The target is the UPF0102 protein BN685_00032 from Eubacteriales: MINQRQELGKEGEDFATNYLQKLGYEIIDRNFECKQGEIDIIAKDKNEYVFIEVKTRQNFHYGMPCEAVDERKQKHIWNATRYYIYSHKLEDQYIRIDVIEIYKRKNRFYLHHIKQIK

The starting binder is a nanobody: QVQLVESGGGLAKPGGSLRLSCVATGTDLRFHDMGWYRQAPGKDRELVAEITRDGDIDYADSVKGRFTISRDDAKNAVYLQMSDLKSEDTAVYYCNIAKDADEDDPNLFVTYWGQGTRVTVSS

Here is the predicted structure of the unmutated complex.
């Protein structure tokens, strides 16, 4: 049985995917994991491969962080990204790392897309 | 591209007043919900005031009766008039808008945020 936190996180990733598709991104993969880390969504925005962390916050009272990802999490995302690039032979491609934050308030979902965190 | 620029922050004394402004480009504010949030040192960002596209206004209990949110659709701007300022109002104030994501997801909104303007209330 899925609890509310898991259901919110699943809904959040689905909303992020749909949002990216409506923007014209091609969704390549979701929930990629390797020894170096994990990546929630891998997509292509025109000529750029975009590696996306989705942060879903349950029971937001008024907190929505300005900083998208702390430095340690950024290192893990970069390491997983480098592994993905190597294993899929994308070394000559343009890449970008984004964060999508999602929170729920009054039965509505609010999405904040933070492009190119590095 | 949607951009929001806050201004009007600064230093104030208890009991004083400040007026914050937020000007948007790249979107028409008439069709969106707008709000002011604040983040004090060491705290989560919190809602201060919200004005919906339909004109409904909501305030955090801590500011009700002291702060007034308003919008000027001709200038594509939203304002926060702050009166009777207290030390606990010290924070970085952020303006946001919430746009409909699309017709297929009526409960999903895409938000845009400004860089913030600092308000300091001290004697």
């Amino acid at each position: 049985m899925i609890n509310q936190r898991q259901e919110l996180g699943k809904e959040g990733e689905d909303f992020a995917t749909n949002y990216l598709q409506k923007l014209g991104y091609e969704i390549i993969d979701r929930n990629f994991e390797c020894k170096q880390g994990e990546i929630d969504i891998i997509a292509k925005d025109k000529n750029e491969y975009v590696f996306i962390e989705v942060k879903t916050r349950q029971n937001f009272h008024y907190g929505m962080p300005c900083e998208a990802v702390d430095e340690r999490k950024q290192k893990h995302i970069w390491n997983a990204t480098r592994y993905y690039i190597y294993s899929h032979k994308l070394e000559d491609q343009y890449i970008r790392i984004d964060v999508i934050e999602i929170y729920k308030r009054k039965n509505r979902f609010y999405l904040h897309h933070i492009k190119q965190i590095k | 591209q949607v951009q929001l620029v806050e201004s009007g922050g600064g230093l104030a004394k208890p009991g004083g007043s400040l007026r914050l402004s937020c000007v948007a480009t790249g979107t028409d504010l008439r069709f969106h919900d707008m709000g002011w949030y604040r983040q004090a040192p060491g705290k989560d960002r919190e809602l201060v005031a919200e004005i919906t596209r339909d004109g409904d206004i909501d305030y955090a209990d801590s500011v009700k009766g002291r702060f007034t949110i308003s919008r000027d659709d001709a200038k594509n701007a939203v304002y926060l008039q702050m009166s009777d300022l207290k030390s606990e109002d010290t924070a970085v104030y952020y303006c946001n808008i919430a746009k409909d994501a699309d017709e297929d997801d009526p409960n999903l909104f895409v938000t845009y945020w400004g860089q913030g303007t600092r308000v300091t209330v001290s004697s």

Numbering is sequential along each chain, with no antibody scheme. The site combines a helical face (target F15, N18, Y19, K22), a strand region (target R108 to H112, with R105 and K106 nearby) and a loop (target F60 to P65). The binder's CDR3 pairs backbone to backbone with the strand and reaches across to the helix. Acidic residues in CDR1 and CDR2 meet the target's basic side chains, and the framework touches the loop.

All structures and outcomes here are computed, not measured, and each effect comes from comparing predicted interfaces. Every trial mutates the binder and is judged against the incumbent, the best design so far.

Trial 1 makes V110P, and computed binding goes down sharply. The CDR3 valine rests against target Y19, while the proline variant cannot be placed reliably. Proline lacks a backbone NH and fits strands poorly, so it probably disturbs the pairing made by its neighbours.

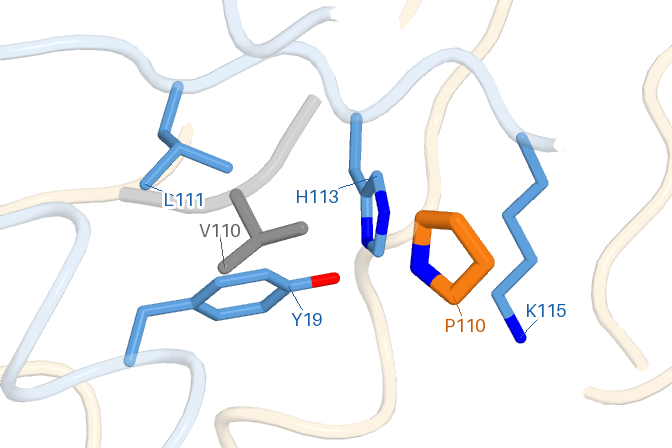
V110P is laid onto the earlier design's pose near target Y19 and L111, with the old side chain gray, the new one orange and target residues blue. In every panel, a dashed line is a polar contact in that particular model; only those that persist from model to model count as bonds in the text.

Trial 2, T111F, also sends computed binding far down. This CDR3 threonine lies against target Y110 and hydrogen-bonds to the backbone of target L111. The variant has no dependable pose, suggesting that a large ring without a hydroxyl suits this spot badly.

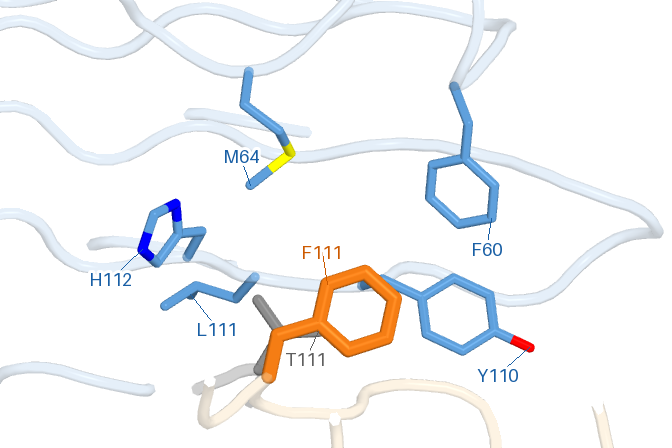
T111F is shown with target M64, Y110, L111 and H112.

Trial 3 combines D105A and V110L, and computed binding holds about level. The alanine gives up the aspartate's contact with target F15. Leucine keeps target Y19 and adds target L111, which binder L108 now touches too. A somewhat larger aliphatic residue seems tolerated at 110, and the incumbent stays.

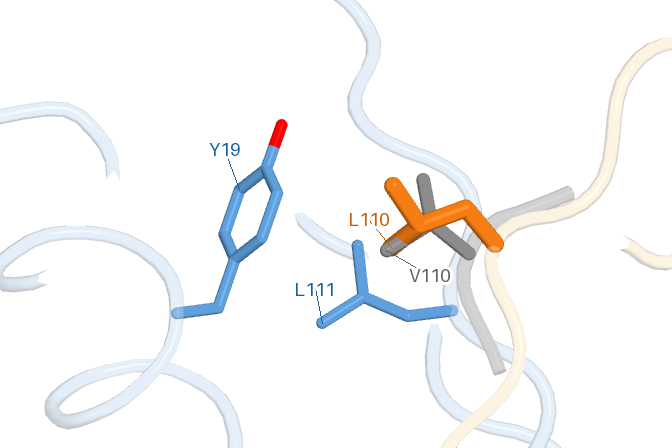
V110L is shown with target Y19 and L111.

With D58G and V110R in trial 4, computed binding goes down steeply. Glycine removes the CDR2 carboxylate that pairs with target K106, and arginine brings a long, charged chain to the hydrophobic contact with target Y19. No trustworthy pose emerges, and either mutation could be responsible.

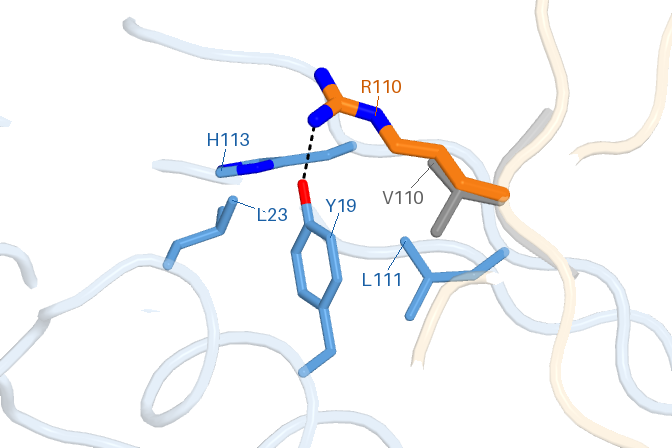
V110R is shown with target Y19, L23, L111 and H113.

Trial 5 pairs A98R with V110F, and computed binding falls a long way. In the incumbent, these small CDR3 residues sit against target Y110 and Y19 respectively. Crowding is a plausible explanation, but the variant's placement is uncertain and the two effects cannot be separated.

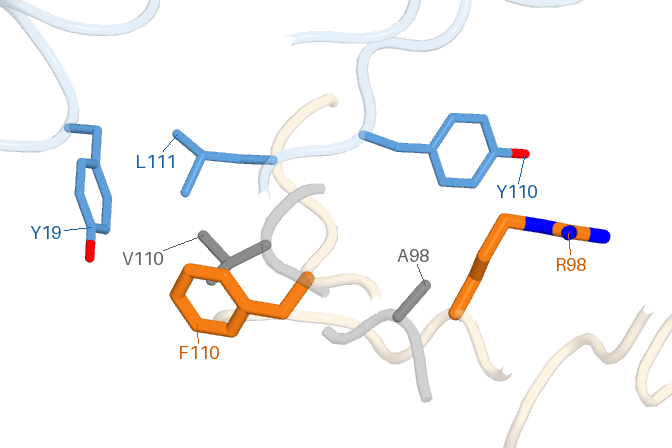
V110F and A98R are shown with target Y19, Y110 and L111.

In trial 6, D58E and D104S leave computed binding essentially unchanged. The longer glutamate forms salt bridges with target R105 as well as K106, while serine turns a salt bridge with target K22 into a hydrogen bond. Framework L47 also meets target F60. Gains and losses may cancel, or all may be minor. Neither mutation is kept.

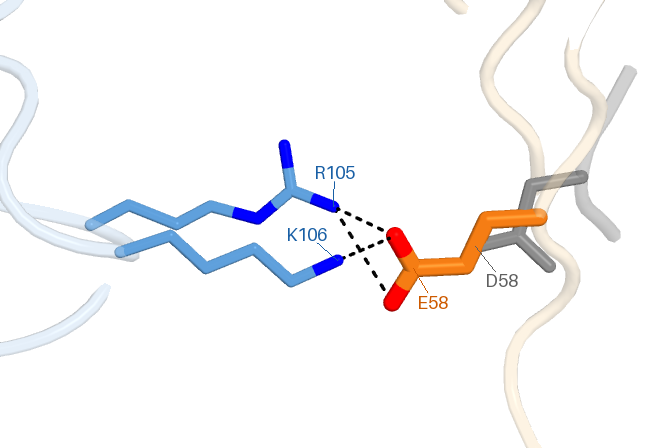
D58E is shown with target R105 and K106.

Trial 7 introduces D33E and F109M, and computed binding goes up. In CDR1, glutamate retains the salt bridge to target R108 and now also touches and hydrogen-bonds to target Y110. In CDR3, methionine preserves the phenylalanine's contacts with target R108 and Y110, along with the backbone pairing. Binder L108 gains target L111, though binder R53 comes close to the like-charged target R108. The glutamate's extra reach is an appealing explanation, but neither mutation is tested alone. Both enter the new incumbent.

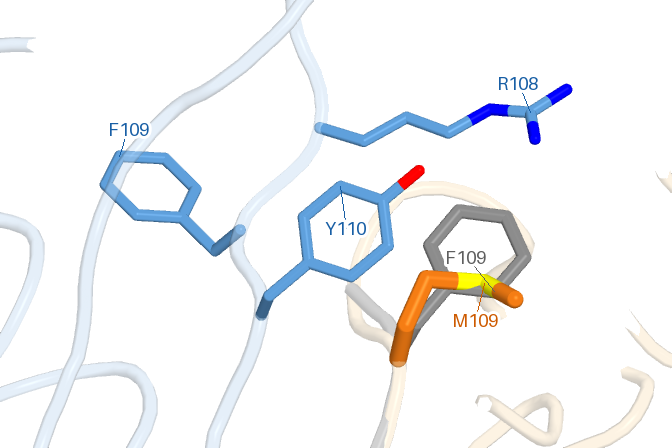
F109M is shown with target R108, F109 and Y110.

Trial 8 tries R53S and M109L, with no real movement in computed binding. Serine removes the CDR2 positive charge near target R108, leucine reproduces the methionine's contacts, and framework D44 and R45 pick up target H61 and G63. The apparent repulsion may cost little, and position 109 seems to accept several hydrophobic shapes. The incumbent stands.

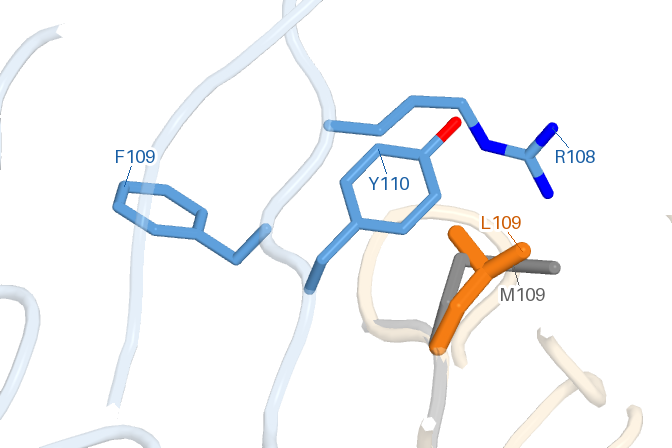
M109L is shown with target R108, F109 and Y110.

Computed binding goes up with trial 9's D100P and L108N, both in CDR3. Position 100 has no lasting target contact before or after. Asparagine keeps target F15 but loses the leucine's contacts with target F109 and L111. Binder A101 now reaches target F15, while binder D102 stops leaning on target K22. These contacts do not readily explain the gain, although proline may steady a useful loop shape. Both mutations are carried forward.

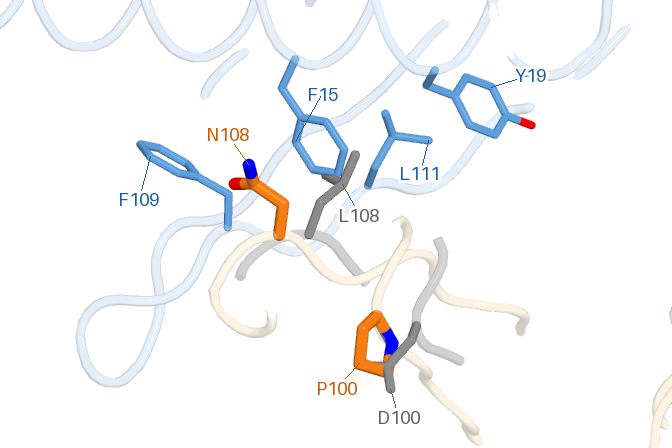
L108N and D100P are shown with target F15, Y19, F109 and L111.

Trial 10 makes E33R alone, and computed binding goes down drastically. The variant has no credible pose. Arginine removes the carboxylate that engages target R108 and Y110 and sets a positive charge beside another, so this position very likely needs an acid.

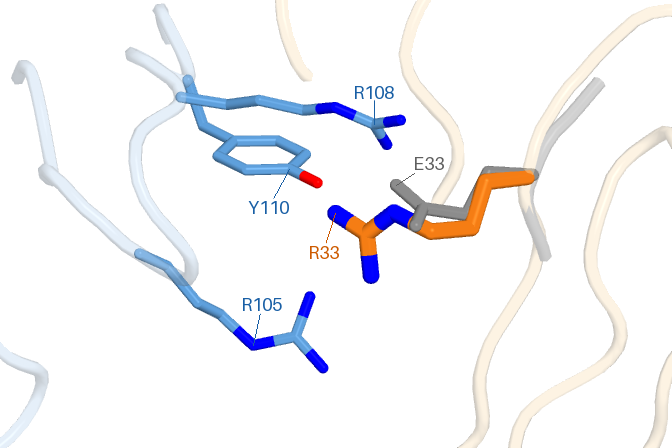
E33R is laid onto the earlier design's pose near target R105, R108 and Y110.

Trial 11 is A101L, and up goes computed binding. Alanine touches only target F15, whereas leucine spreads across F15, N18, Y19 and K22. It probably gains by covering the aromatic rings and the hydrocarbon part of the lysine on this helical face. This single mutation joins the incumbent.

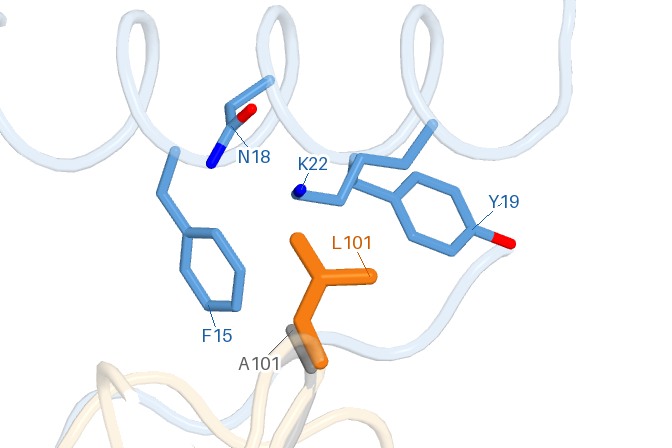
A101L is shown with target F15, N18, Y19 and K22.

Trial 12 revisits T111F in the current incumbent, and computed binding goes down. This time there is a pose to inspect. The ring contacts target M64, Y110 and L111, and the backbone pairing survives, but the hydroxyl's hydrogen bond to target L111 is gone. The framework contacts shift too: binder Y37 and W113 lose target F60, while Y37 and D44 gain target M64. The added packing apparently fails to make up for these losses.

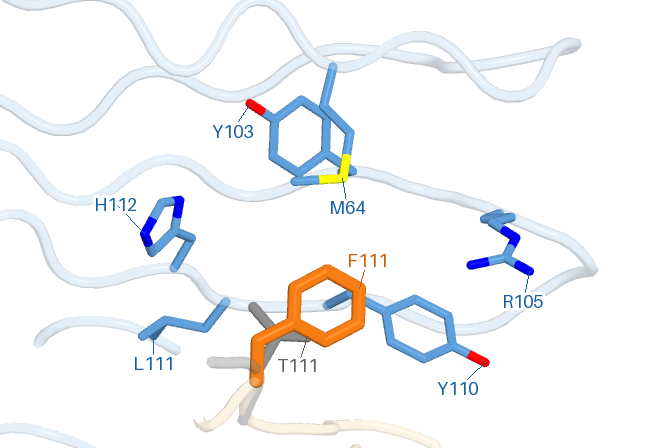
T111F is shown with target M64, Y103, Y110, L111 and H112.

T111S, in trial 13, leaves computed binding about where it was. Serine loses the contact with target Y110 but keeps the hydrogen bonding to target L111. Set beside phenylalanine, this suggests that a small side chain with a hydroxyl matters more than packing here. Threonine stays.

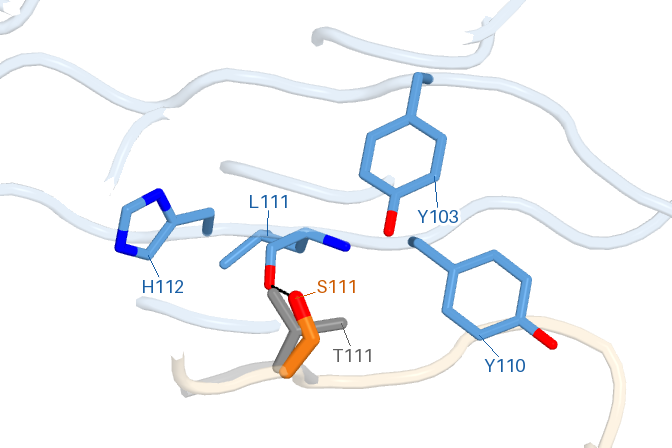
T111S is shown with target Y103, Y110, L111 and H112.

Trial 14 brings L101F and D102E, and computed binding goes down. Phenylalanine keeps target F15, Y19 and K22 but misses N18. Glutamate preserves the aspartate's salt bridge to target K22 and adds a hydrogen bond to N18. Elsewhere, binder N107 loses target R108 and binder W113 loses target F60. The larger pair may seat CDR3 less well, though neither can be singled out.

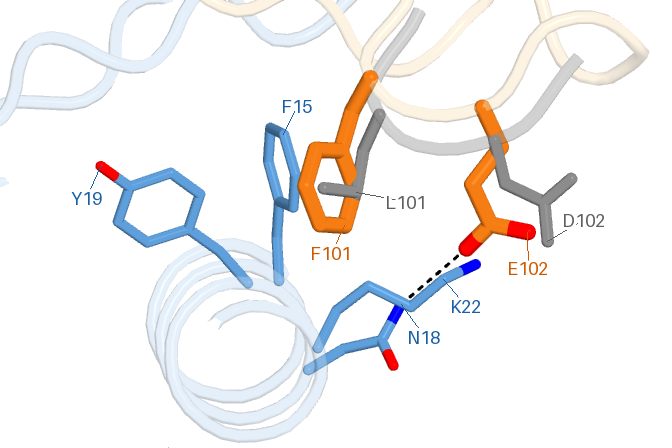
L101F and D102E are shown with target F15, N18, Y19 and K22.

Trial 15 combines L101M with N108T, and again computed binding goes down. Methionine also misses target N18, threonine keeps the asparagine's contact with target F15, and binder W113 loses target F60. Leucine's branched shape may fit the helix better, but the threonine could contribute to the decline.

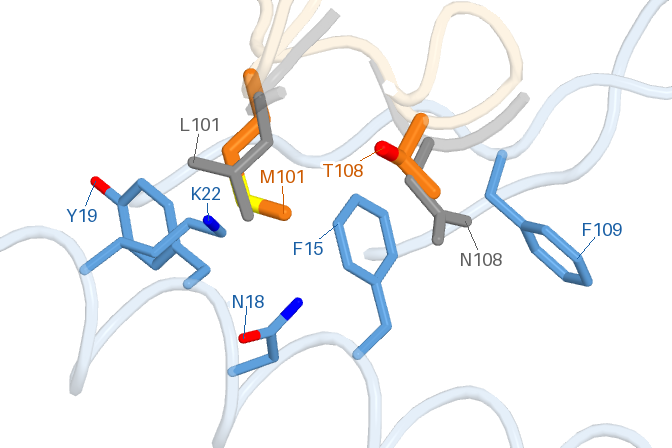
L101M and N108T are shown with target F15, N18, Y19, K22 and F109.

In trial 16, L101G and V110T drive computed binding far down. Glycine has no steady contact with the helix, and the polar threonine only grazes target Y19 and L111. Binder D102 settles against target K22 again, to little avail. Both mutations reduce the hydrophobic cover around target Y19, which probably explains the drop.

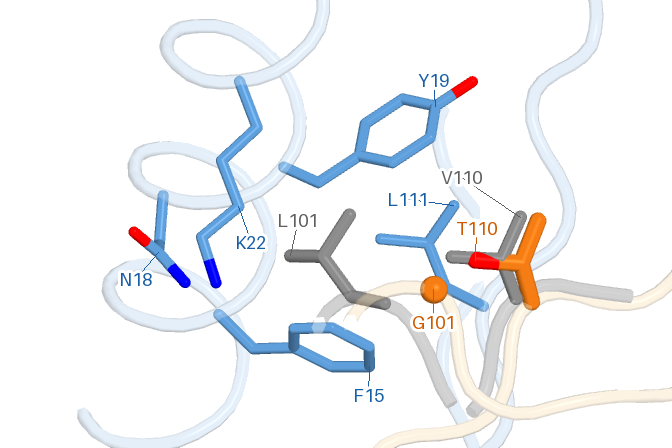
L101G and V110T are shown with target F15, N18, Y19, K22 and L111.

The best design overall comes from trial 11 and carries D33E, D100P, A101L, L108N and F109M. Its modelled interface is confident, and its computed binding is far above that of the start.

Its sequence is: QVQLVESGGGLAKPGGSLRLSCVATGTDLRFHEMGWYRQAPGKDRELVAEITRDGDIDYADSVKGRFTISRDDAKNAVYLQMSDLKSEDTAVYYCNIAKPLDEDDPNNMVTYWGQGTRVTVSS

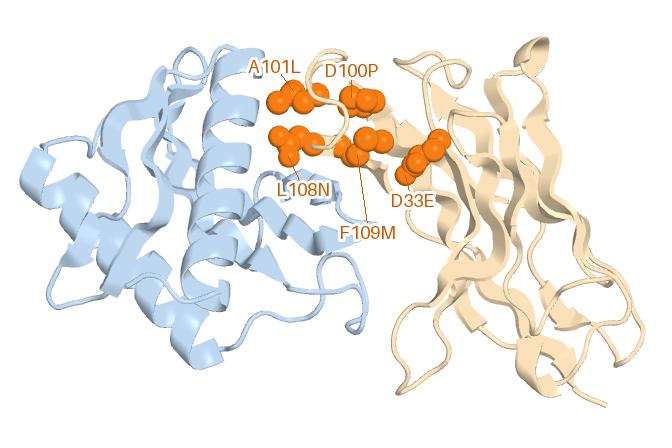
The whole final complex has the target in pale blue, the binder in pale orange and the side chains that differ from the start as orange spheres.

For this target, the predictions favor a CDR3 that pairs with the backbone of target F109 and L111 while covering the neighbouring helix. Along the strand, they favor a hydrophobic residue at binder 109, valine or leucine at 110, and threonine or serine at 111. On the helix, leucine at binder 101 has the clearest support, since it improves computed binding on its own. Around these, the favored design keeps acids facing the target's basic residues, above all binder 33 opposite target R108, with binder E50 and D102 also forming salt bridges. Proline at binder 100 and asparagine at 108 are supported only as a pair.

The predictions argue against a positive charge at binder 33, proline at 110 and a bulky ring at 111. Less certainly, because the mutations come in pairs, they also disfavor charged, polar or aromatic residues at 110, arginine at 98, glycine at 58, and replacing the leucine at 101.